The binding site on this antibiotic biosynthesis monooxygenase from Actinomycetes poses a mixed chemical problem. It presents strand backbone that can form hydrogen bonds, hydrophobic side chains interspersed with charges of both signs, and a proline-rich C-terminal tail. A small binder has to meet this varied chemistry with a single fold.

Target sequence: MILVVFRSRFSEQYDHEYETTEDYLAKKVRAVYGDDLVQVKNYETEDGERLALVWWRDPETLARWRADVEHHNAQQQGKEKWYAFYELTVAEVIRTSSTLEPEAYPAP

Starting minibinder, 66 residues long: MVHEQEVIMNGDKVLIREYYDDDGDPVLEFVYLDDDDNPDYDNGMVLYYVRNKDGKKVMQMKRRRR

The predicted pose of the binder on its target:
């Protein structure tokens, strides 16, 4: 299992096109690669730090997603326009443990 | 109610901890392991919610590094 850790901050050139592109790619990644997309968690701090945690079951599927032309083009827009900085780290999950009760998380 | 993962990040062992605080808000914590594979809670990062001066619930990040 691979964990992708993506840190970023928006630039002053950030606009609504980011949100439209992100929505499209979030739907695409789940529709095309979703069998190996284990989980996505997103965090944003008050001072504008953004953190995304993305768990992939299969590193080969992650490699296909990273090579995806539409995803690649969006990353190029991020470098040129949307991000003041970004940092991507790829981590290997070596162990998972939990102290959760057998009950599932509550529904609404 | 703690969910934990050990990961290799840039050659370091890191414990990723996810739980809820007393208000039911999510907490995300990254903790580096020391040379004996024990959690070093003074070395890492935590993301958690606080209320600002306007009473709004906002997320903060606290870094702890040697």
């Amino acid at each position: 299992m691979i964990l992708v850790v993506f840190r970023s901050r928006f630039s002053e050139q950030y606009d609504h096109e980011y949100e439209t592109t992100e929505d499209y790619l979030a739907k695409k990644v789940r529709a095309v690669y979703g069998d190996d997309l284990v989980q996505v968690k997103n965090y944003e701090t008050e001072d504008g730090e953004r953190l995304a945690l993305v768990w992939w079951r299969d590193p080969e599927t992650l490699a296909r997603w990273r090579a995806d032309v539409e995803h690649h083009n969006a990353q190029q827009q991020g470098k040129e326009k949307w991000y003041a900085f970004y940092e991507l780290t790829v981590a290997e999950v070596i162990r998972t443990s939990s102290t959760l009760e057998p009950e599932a998380y509550p529904a609404p | 109610m703690v969910h934990e993962q050990e990961v290799i990040m840039n050659g370091d062992k890191v414990l990723i901890r996810e739980y809820y605080d007393d208000d039911g808000d999510p907490v995300l914590e990254f903790v580096y392991l020391d040379d004996d594979d024990n959690p070093d809670y003074d070395n890492g990062m935590v993301l958690y919610y606080v209320r600002n001066k306007d009473g709004k619930k906002v997320m903060q990040m606290k870094r702890r590094r040697r």

All structures and outcomes here are computed predictions, and none comes from an experiment. Each mutant is made from the running best, initially the starting design, and compared with it. Target residues are always identified as the target's; all others belong to the binder.

## Mutant 1

How does Glu4→Lys + Val58→Leu, in the first and fifth strands, compare with the start?

It ranks lower and is dropped. Lys4 keeps the backbone hydrogen bond to target Ser97, but Leu58 loses valine's packing against target Glu46. The binder shifts, parting His3 from target Thr96 and Leu47 from target Tyr43 and Leu51. Either mutation could be responsible.

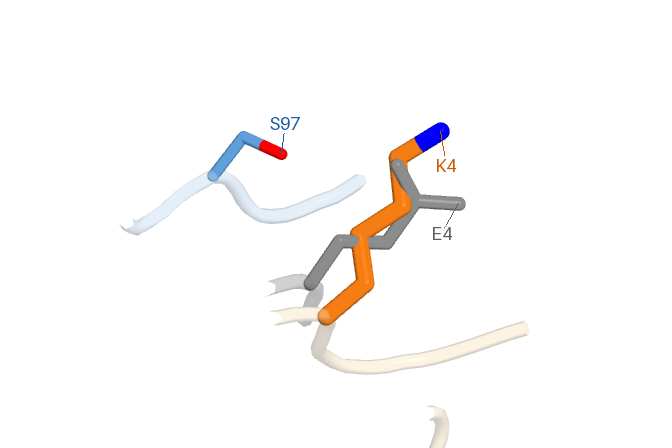
Glu4→Lys beside target Ser97, with the old side chain gray, the new one orange and the target residue blue. These views use one predicted model apiece and draw its polar contacts as dashes; the text follows the consensus of the predictions, so the two can differ.

## Mutant 2

What comes of Glu29→Met + Met59→Leu, in the third and fifth strands?

The pair brings a predicted gain and becomes the running best. Met29 grazes target Pro106, where glutamate had no lasting contact. Leu59 retains methionine's backbone bond to target Glu46 and packing against target Tyr43 and Thr45, though it leaves target Glu44. Elsewhere, Val2 and Arg17 now meet target Tyr105. Closer engagement of the tail may explain the gain, but this mutant cannot separate the two mutations.

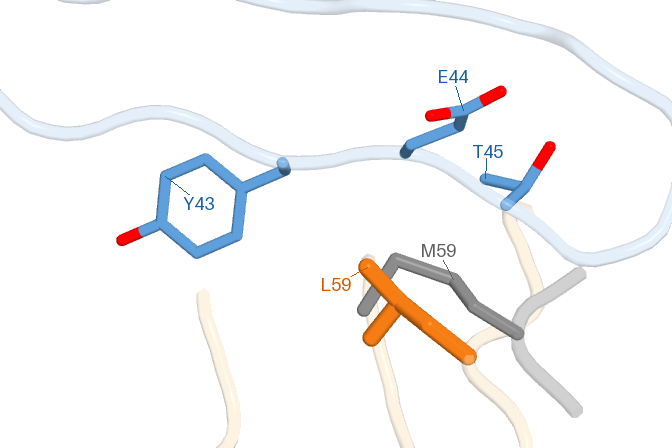
Met59→Leu with target Tyr43, Glu44 and Thr45.

## Mutant 3

Where does Arg17→Tyr + Tyr41→Ile, in the second strand and a loop, rank?

It ranks about level, so the running best stays. Tyr17 takes over arginine's place against target Tyr105, and Ile41 replaces tyrosine against target Pro106. These contacts seem to accept more than one kind of packing surface.

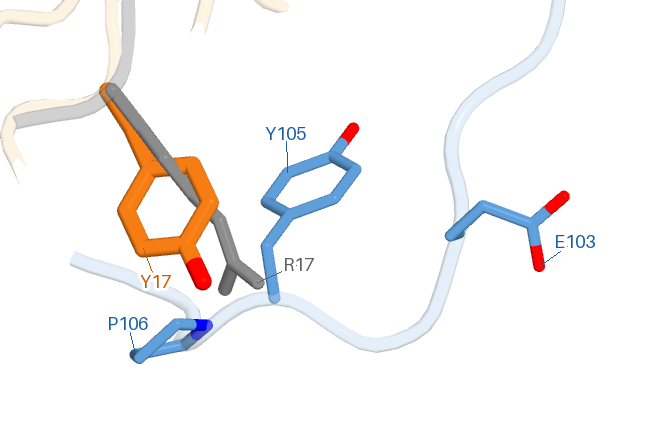
Arg17→Tyr with target Glu103, Tyr105 and Pro106.

## Mutant 4

What happens when Leu59→Phe puts an aromatic ring in the fifth strand?

The predicted loss is large, and leucine stays. Phe59 keeps the backbone bond to target Glu46 and still meets target Tyr43, but trades target Thr45 for target Glu44. Leu47 also loses target Tyr43, which suggests that the rigid ring crowds this patch.

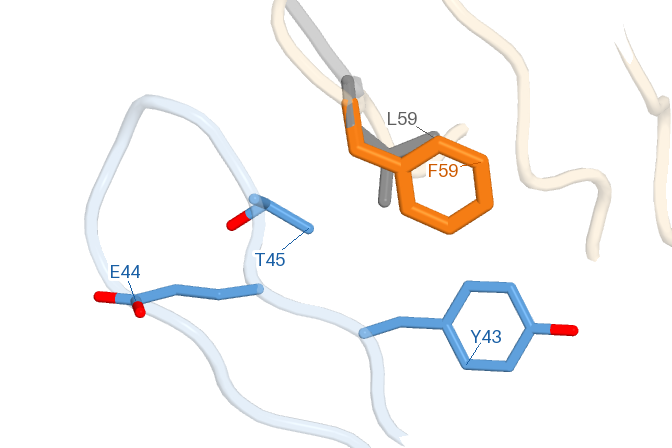
Leu59→Phe with target Tyr43, Glu44 and Thr45.

## Mutant 5

How does Val2→Ile + Met29→Glu, in the first and third strands, fare?

This mutant ranks lower and is set aside. Ile2 holds the backbone bond to target Thr99 but lacks valine's packing against target Thr99 and Tyr105. Glu29 gives up the light touch on target Pro106. The binder also loses its grip on the tail, meaning Arg17 and Tyr19 against target Tyr105 and Tyr41 against target Pro106. That release may be the cost, whichever mutation causes it.

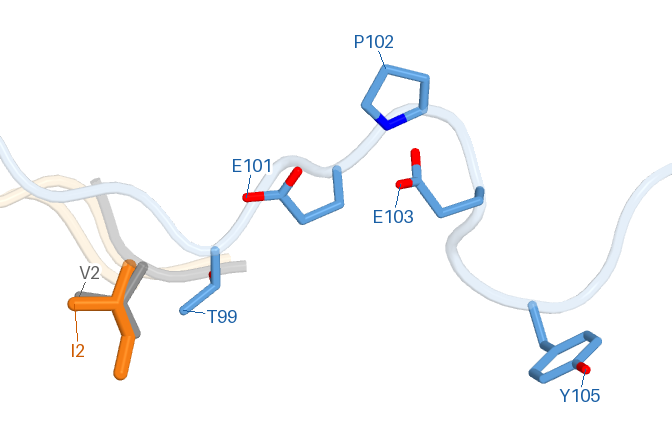
Val2→Ile with target Thr99, Pro102 and Tyr105 among the residues drawn.

## Mutant 6

What does the charge reversal Arg63→Glu do in the fifth strand?

It ranks higher, and Glu63 is carried forward. Arg63 sat near target Arg7, placing positive charges together, whereas glutamate forms a salt bridge with that arginine. Met61 now rests against it too. This mutation acts alone, and the likely reason for the gain is that repulsion becomes attraction.

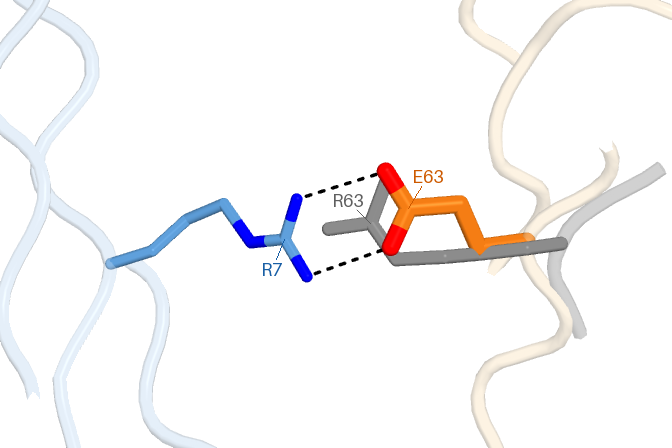
Arg63→Glu with target Arg7.

## Mutant 7

How does the design respond to Lys62→Ile, one position earlier?

It ranks far lower, so lysine remains. Lys62 lay against target Pro108, while isoleucine finds no stable partner. The binder moves and its grip on the tail is lost. Lysine's long hydrocarbon stem may reach a surface that a shorter, branched side chain cannot.

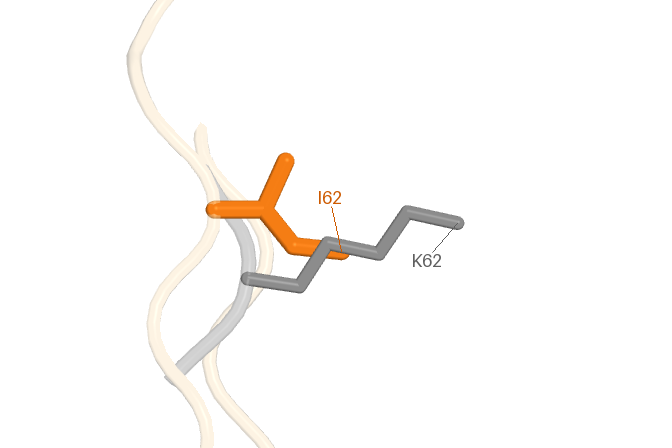
Lys62→Ile, with the old binder overlaid on the new pose and no target residue near enough to draw.

## Mutant 8

What follows when Leu59→Met restores the starting residue?

The ranking is essentially unchanged, and Leu59 is retained. Both side chains lie against target Tyr43 and Thr45 with the backbone bonded to target Glu46, although Asn52 loses its hydrogen bond to that glutamate. Since leucine and methionine look interchangeable here, the gain in mutant 2 probably owes more to Met29.

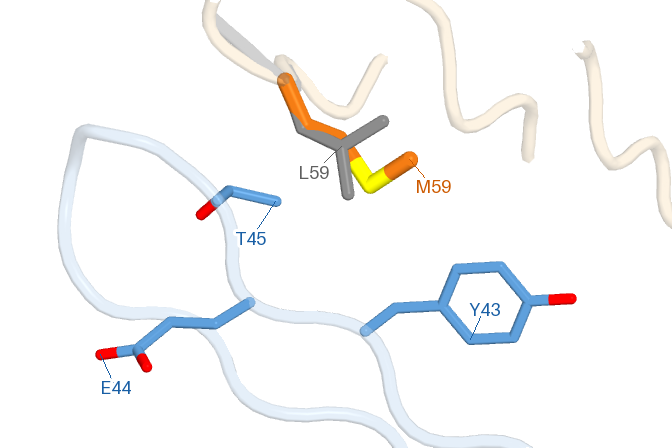
Leu59→Met with target Tyr43, Glu44 and Thr45.

## Mutant 9

What is the effect of Glu6→Asp + Glu63→Arg, in the first and fifth strands?

The result is a predicted loss, and neither is kept. Asp6 preserves the backbone bonds and packing with target Ile94 and Arg95, including the salt bridge to the latter. Arg63 finds a salt bridge with target Glu49 but again faces the like charge of target Arg7, which Met61 no longer touches. Given mutant 6, position 63 is the likelier cause.

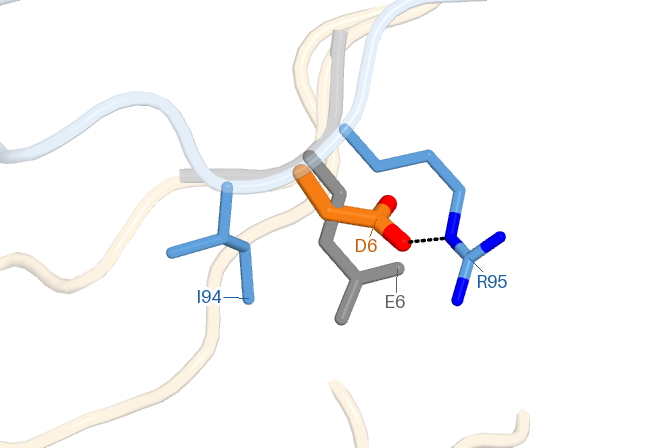
Glu6→Asp with target Ile94 and Arg95.

## Mutant 10

Where does Asn52→Lys, in the fourth strand, leave the design?

It ranks far lower and is discarded. Asn52 formed a hydrogen bond with target Glu46. Lysine could in principle pair with that acid, yet it makes no lasting target contact, and the binder shifts and releases the tail. The short amide's geometry may matter more here than opposite charge.

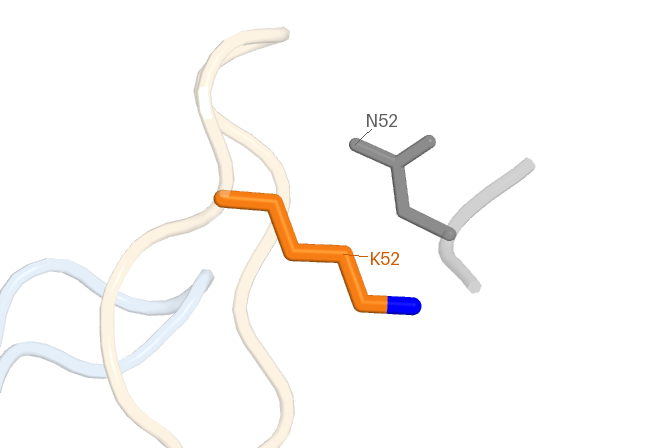
Asn52→Lys, with the old binder superimposed on the new pose and no target residue within drawing range.

## Mutant 11

How do the hydrophobic replacements Glu4→Leu + Met29→Trp perform?

Together they rank lower, leaving the running best in place. Leu4 keeps the backbone bond to target Ser97. Trp29 settles against target Pro106 and Pro108, where methionine only brushed target Tyr105 and Pro106. However, Gln5 loses target Val93 and Met61 loses target Arg7. Added packing in one place does not ensure a gain, and neither mutation can be blamed alone.

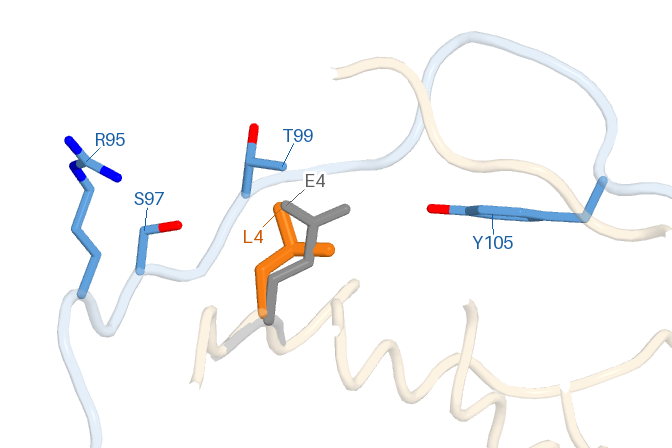
Glu4→Leu with target Arg95, Ser97, Thr99 and Tyr105.

## Mutant 12

What results from Arg65→Trp, in the binder's closing loop?

A large predicted loss results, and arginine stays. The mutation removes a like charge near target Arg7, but tryptophan finds no steady partner. The grip on the tail disappears, and new contacts from Lys56 and Lys57 around target Glu44 apparently fail to compensate. The local contacts do not explain why the tail is released.

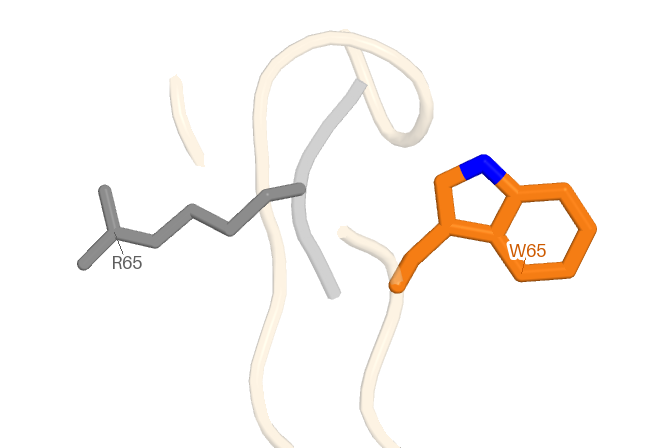
Arg65→Trp, with the old binder laid over the new pose and no target residue close enough to show.

## Mutant 13

How does Gln5→Arg, in the first strand, compare?

There is no clear gain or loss, so glutamine remains. Arg5 lacks glutamine's hydrogen bonds to target Trp55 and Thr96 but still lies against both, and against target Val93. Packing may therefore count for more here than those bonds.

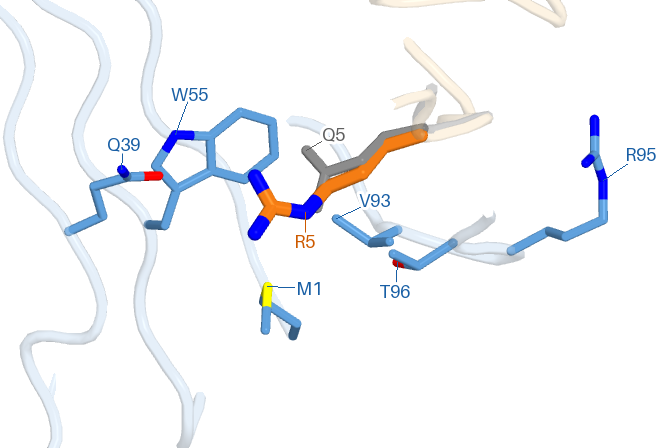
Gln5→Arg with target residues including Trp55, Val93 and Thr96.

## Mutant 14

What does Met9→Trp bring, farther along that strand?

It ranks about the same and is not adopted. Methionine touched target Thr89 and Ala91; tryptophan touches target Val5 and Thr89, while Phe30 picks up target Leu51. The larger side chain seems to exchange one set of contacts for another of similar worth.

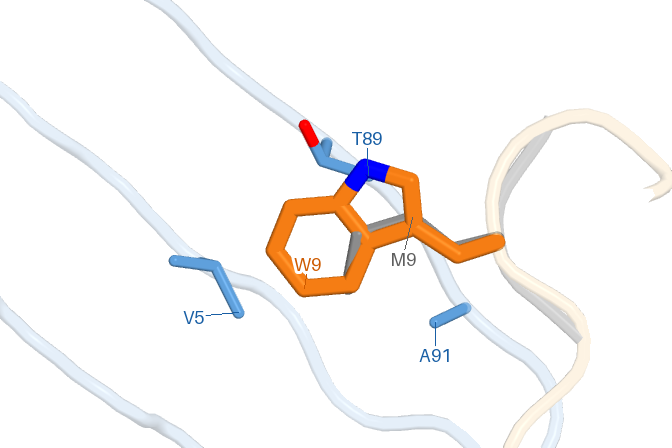
Met9→Trp with target Val5, Thr89 and Ala91.

## Mutant 15

What happens when Tyr48→Phe removes a hydroxyl from the fourth strand?

The design ranks far lower, and tyrosine is retained. Tyr48 rested on target Pro108, but phenylalanine has no lasting contact, and the wider grip on the tail goes too. The hydroxyl may help position the ring, although it shows no hydrogen bond to the target that would explain this.

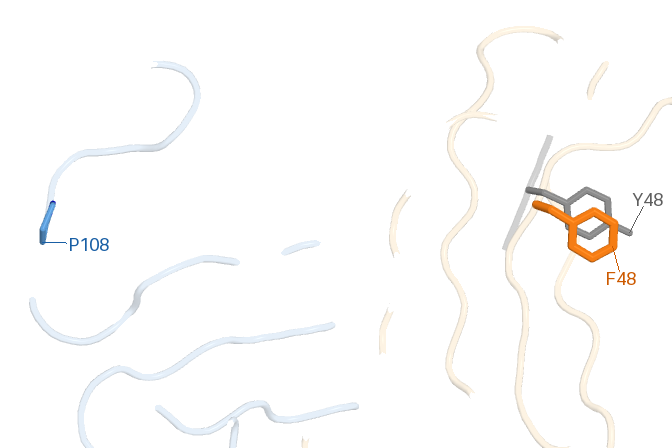
Tyr48→Phe with target Pro108.

## Mutant 16

How does Tyr41→Lys + Glu63→Tyr, in a loop and the fifth strand, turn out?

It gives a large predicted loss and is dropped. Lys41 loses tyrosine's contact with target Pro106. Tyr63 lies against target Arg7 and hydrogen-bonds to it, but a neutral ring cannot keep the salt bridge. Leu47 also leaves target Leu51. Both mutations plausibly contribute, in unknown shares.

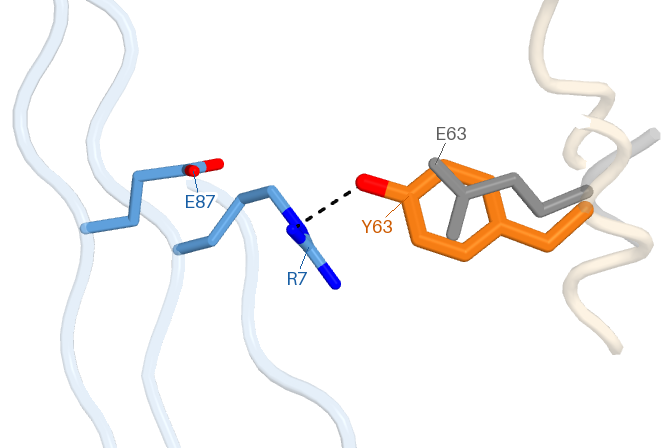
Glu63→Tyr with target Arg7 and Glu87.

## Mutant 17

Where does Met1→Ala + Glu6→Asn, at the N-terminus and in the first strand, place?

It roughly ties with the running best, which stands. Position 1 only skims target Thr99 and Leu100 with either residue. Asn6 loses the salt bridge to target Arg95 and the packing against target Ile94, yet keeps its backbone bonds to both. Backbone pairing appears to be this position's main contribution.

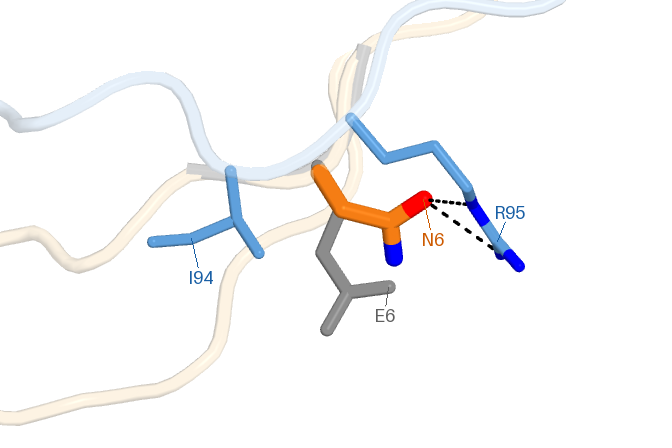
Glu6→Asn with target Ile94 and Arg95.

## Mutant 18

What comes of Ile8→Ser, which puts a small polar residue in the first strand?

The ranking hardly moves, and isoleucine stays. Serine keeps the backbone bond to target Glu92 and still touches target Ile94, though Gln5 and Val7 lose some packing. Again, the backbone seems more important than the side chain.

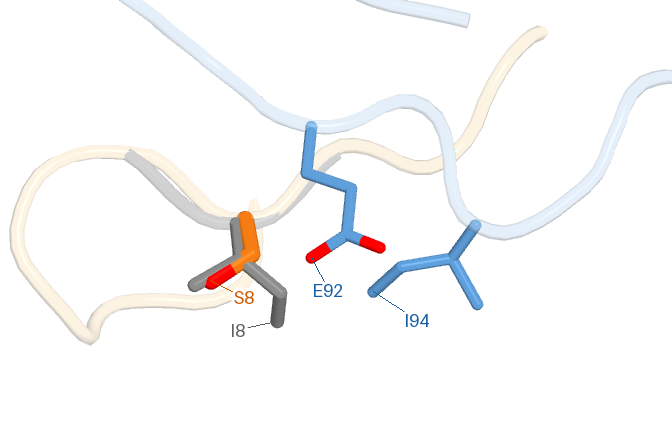
Ile8→Ser with target Glu92 and Ile94.

## Mutant 19

What happens when Phe30→Tyr adds a hydroxyl in the third strand?

This mutant ranks far lower and is not kept. Phe30 sat against target Leu53, whereas tyrosine leaves it and only grazes target Arg7. A hydroxyl is costly to bury without a partner, which may drive the ring off this hydrophobic patch.

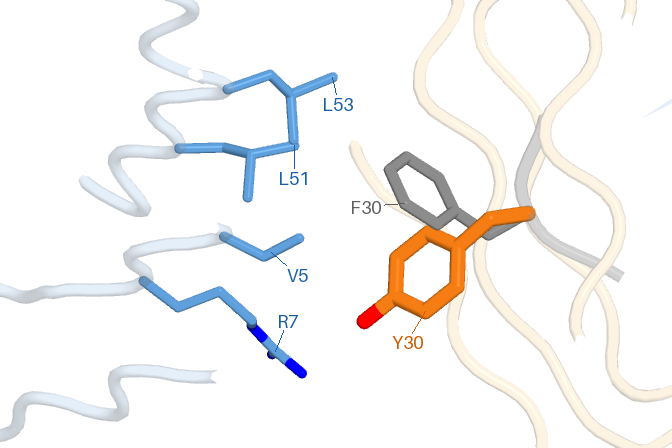
Phe30→Tyr with target Val5, Arg7, Leu51 and Leu53.

## What this target wants

The overall best is mutant 6, which carries Glu29→Met + Met59→Leu + Arg63→Glu. It ranks far higher than the start, and its interface is predicted with confidence.

Final sequence: MVHEQEVIMNGDKVLIREYYDDDGDPVLMFVYLDDDDNPDYDNGMVLYYVRNKDGKKVLQMKERRR

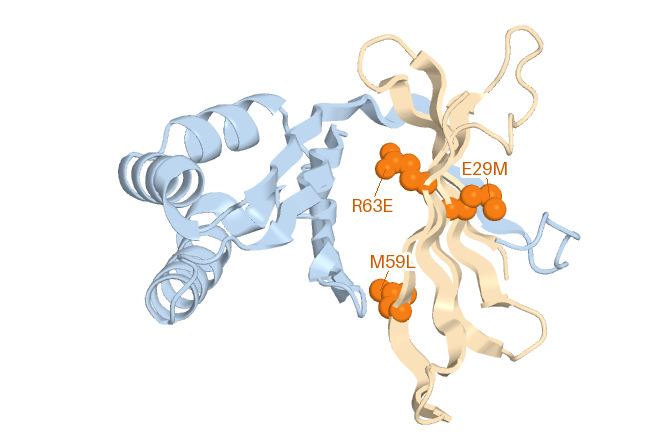
The whole final complex, with the target pale blue, the binder pale orange and the side chains that differ from the start as orange spheres.

The predictions favor a first strand whose backbone, at positions 2, 4, 6 and 8, pairs with the target strand running from Glu92 to Thr99. The replacements tried at positions 5, 8 and 9 are tolerated, as is Asn6, but bring no gain.

Over target Tyr43, Leu51 and Leu53, the modelled interface uses nonpolar side chains: Leu28, Phe30, Leu47, and leucine or methionine at 59. Among polar contacts, the predictions favor an acid at 63 facing target Arg7 and the short amide of Asn52 facing target Glu46.

They also favor holding the target's tail, with Arg17 and Tyr19 on target Tyr105, Tyr41 on target Pro106, and Tyr48 and Lys62 on target Pro108, probably helped by Met29. Release of the tail recurs among the large losses, even when the mutated residue does not touch it.

The changes to avoid, by these predictions, are Phe59, Tyr30, Arg63, Lys52, Phe48, Ile62 and Trp65. Even a single hydroxyl deserves care, since it is favored at position 48 and disfavored at position 30.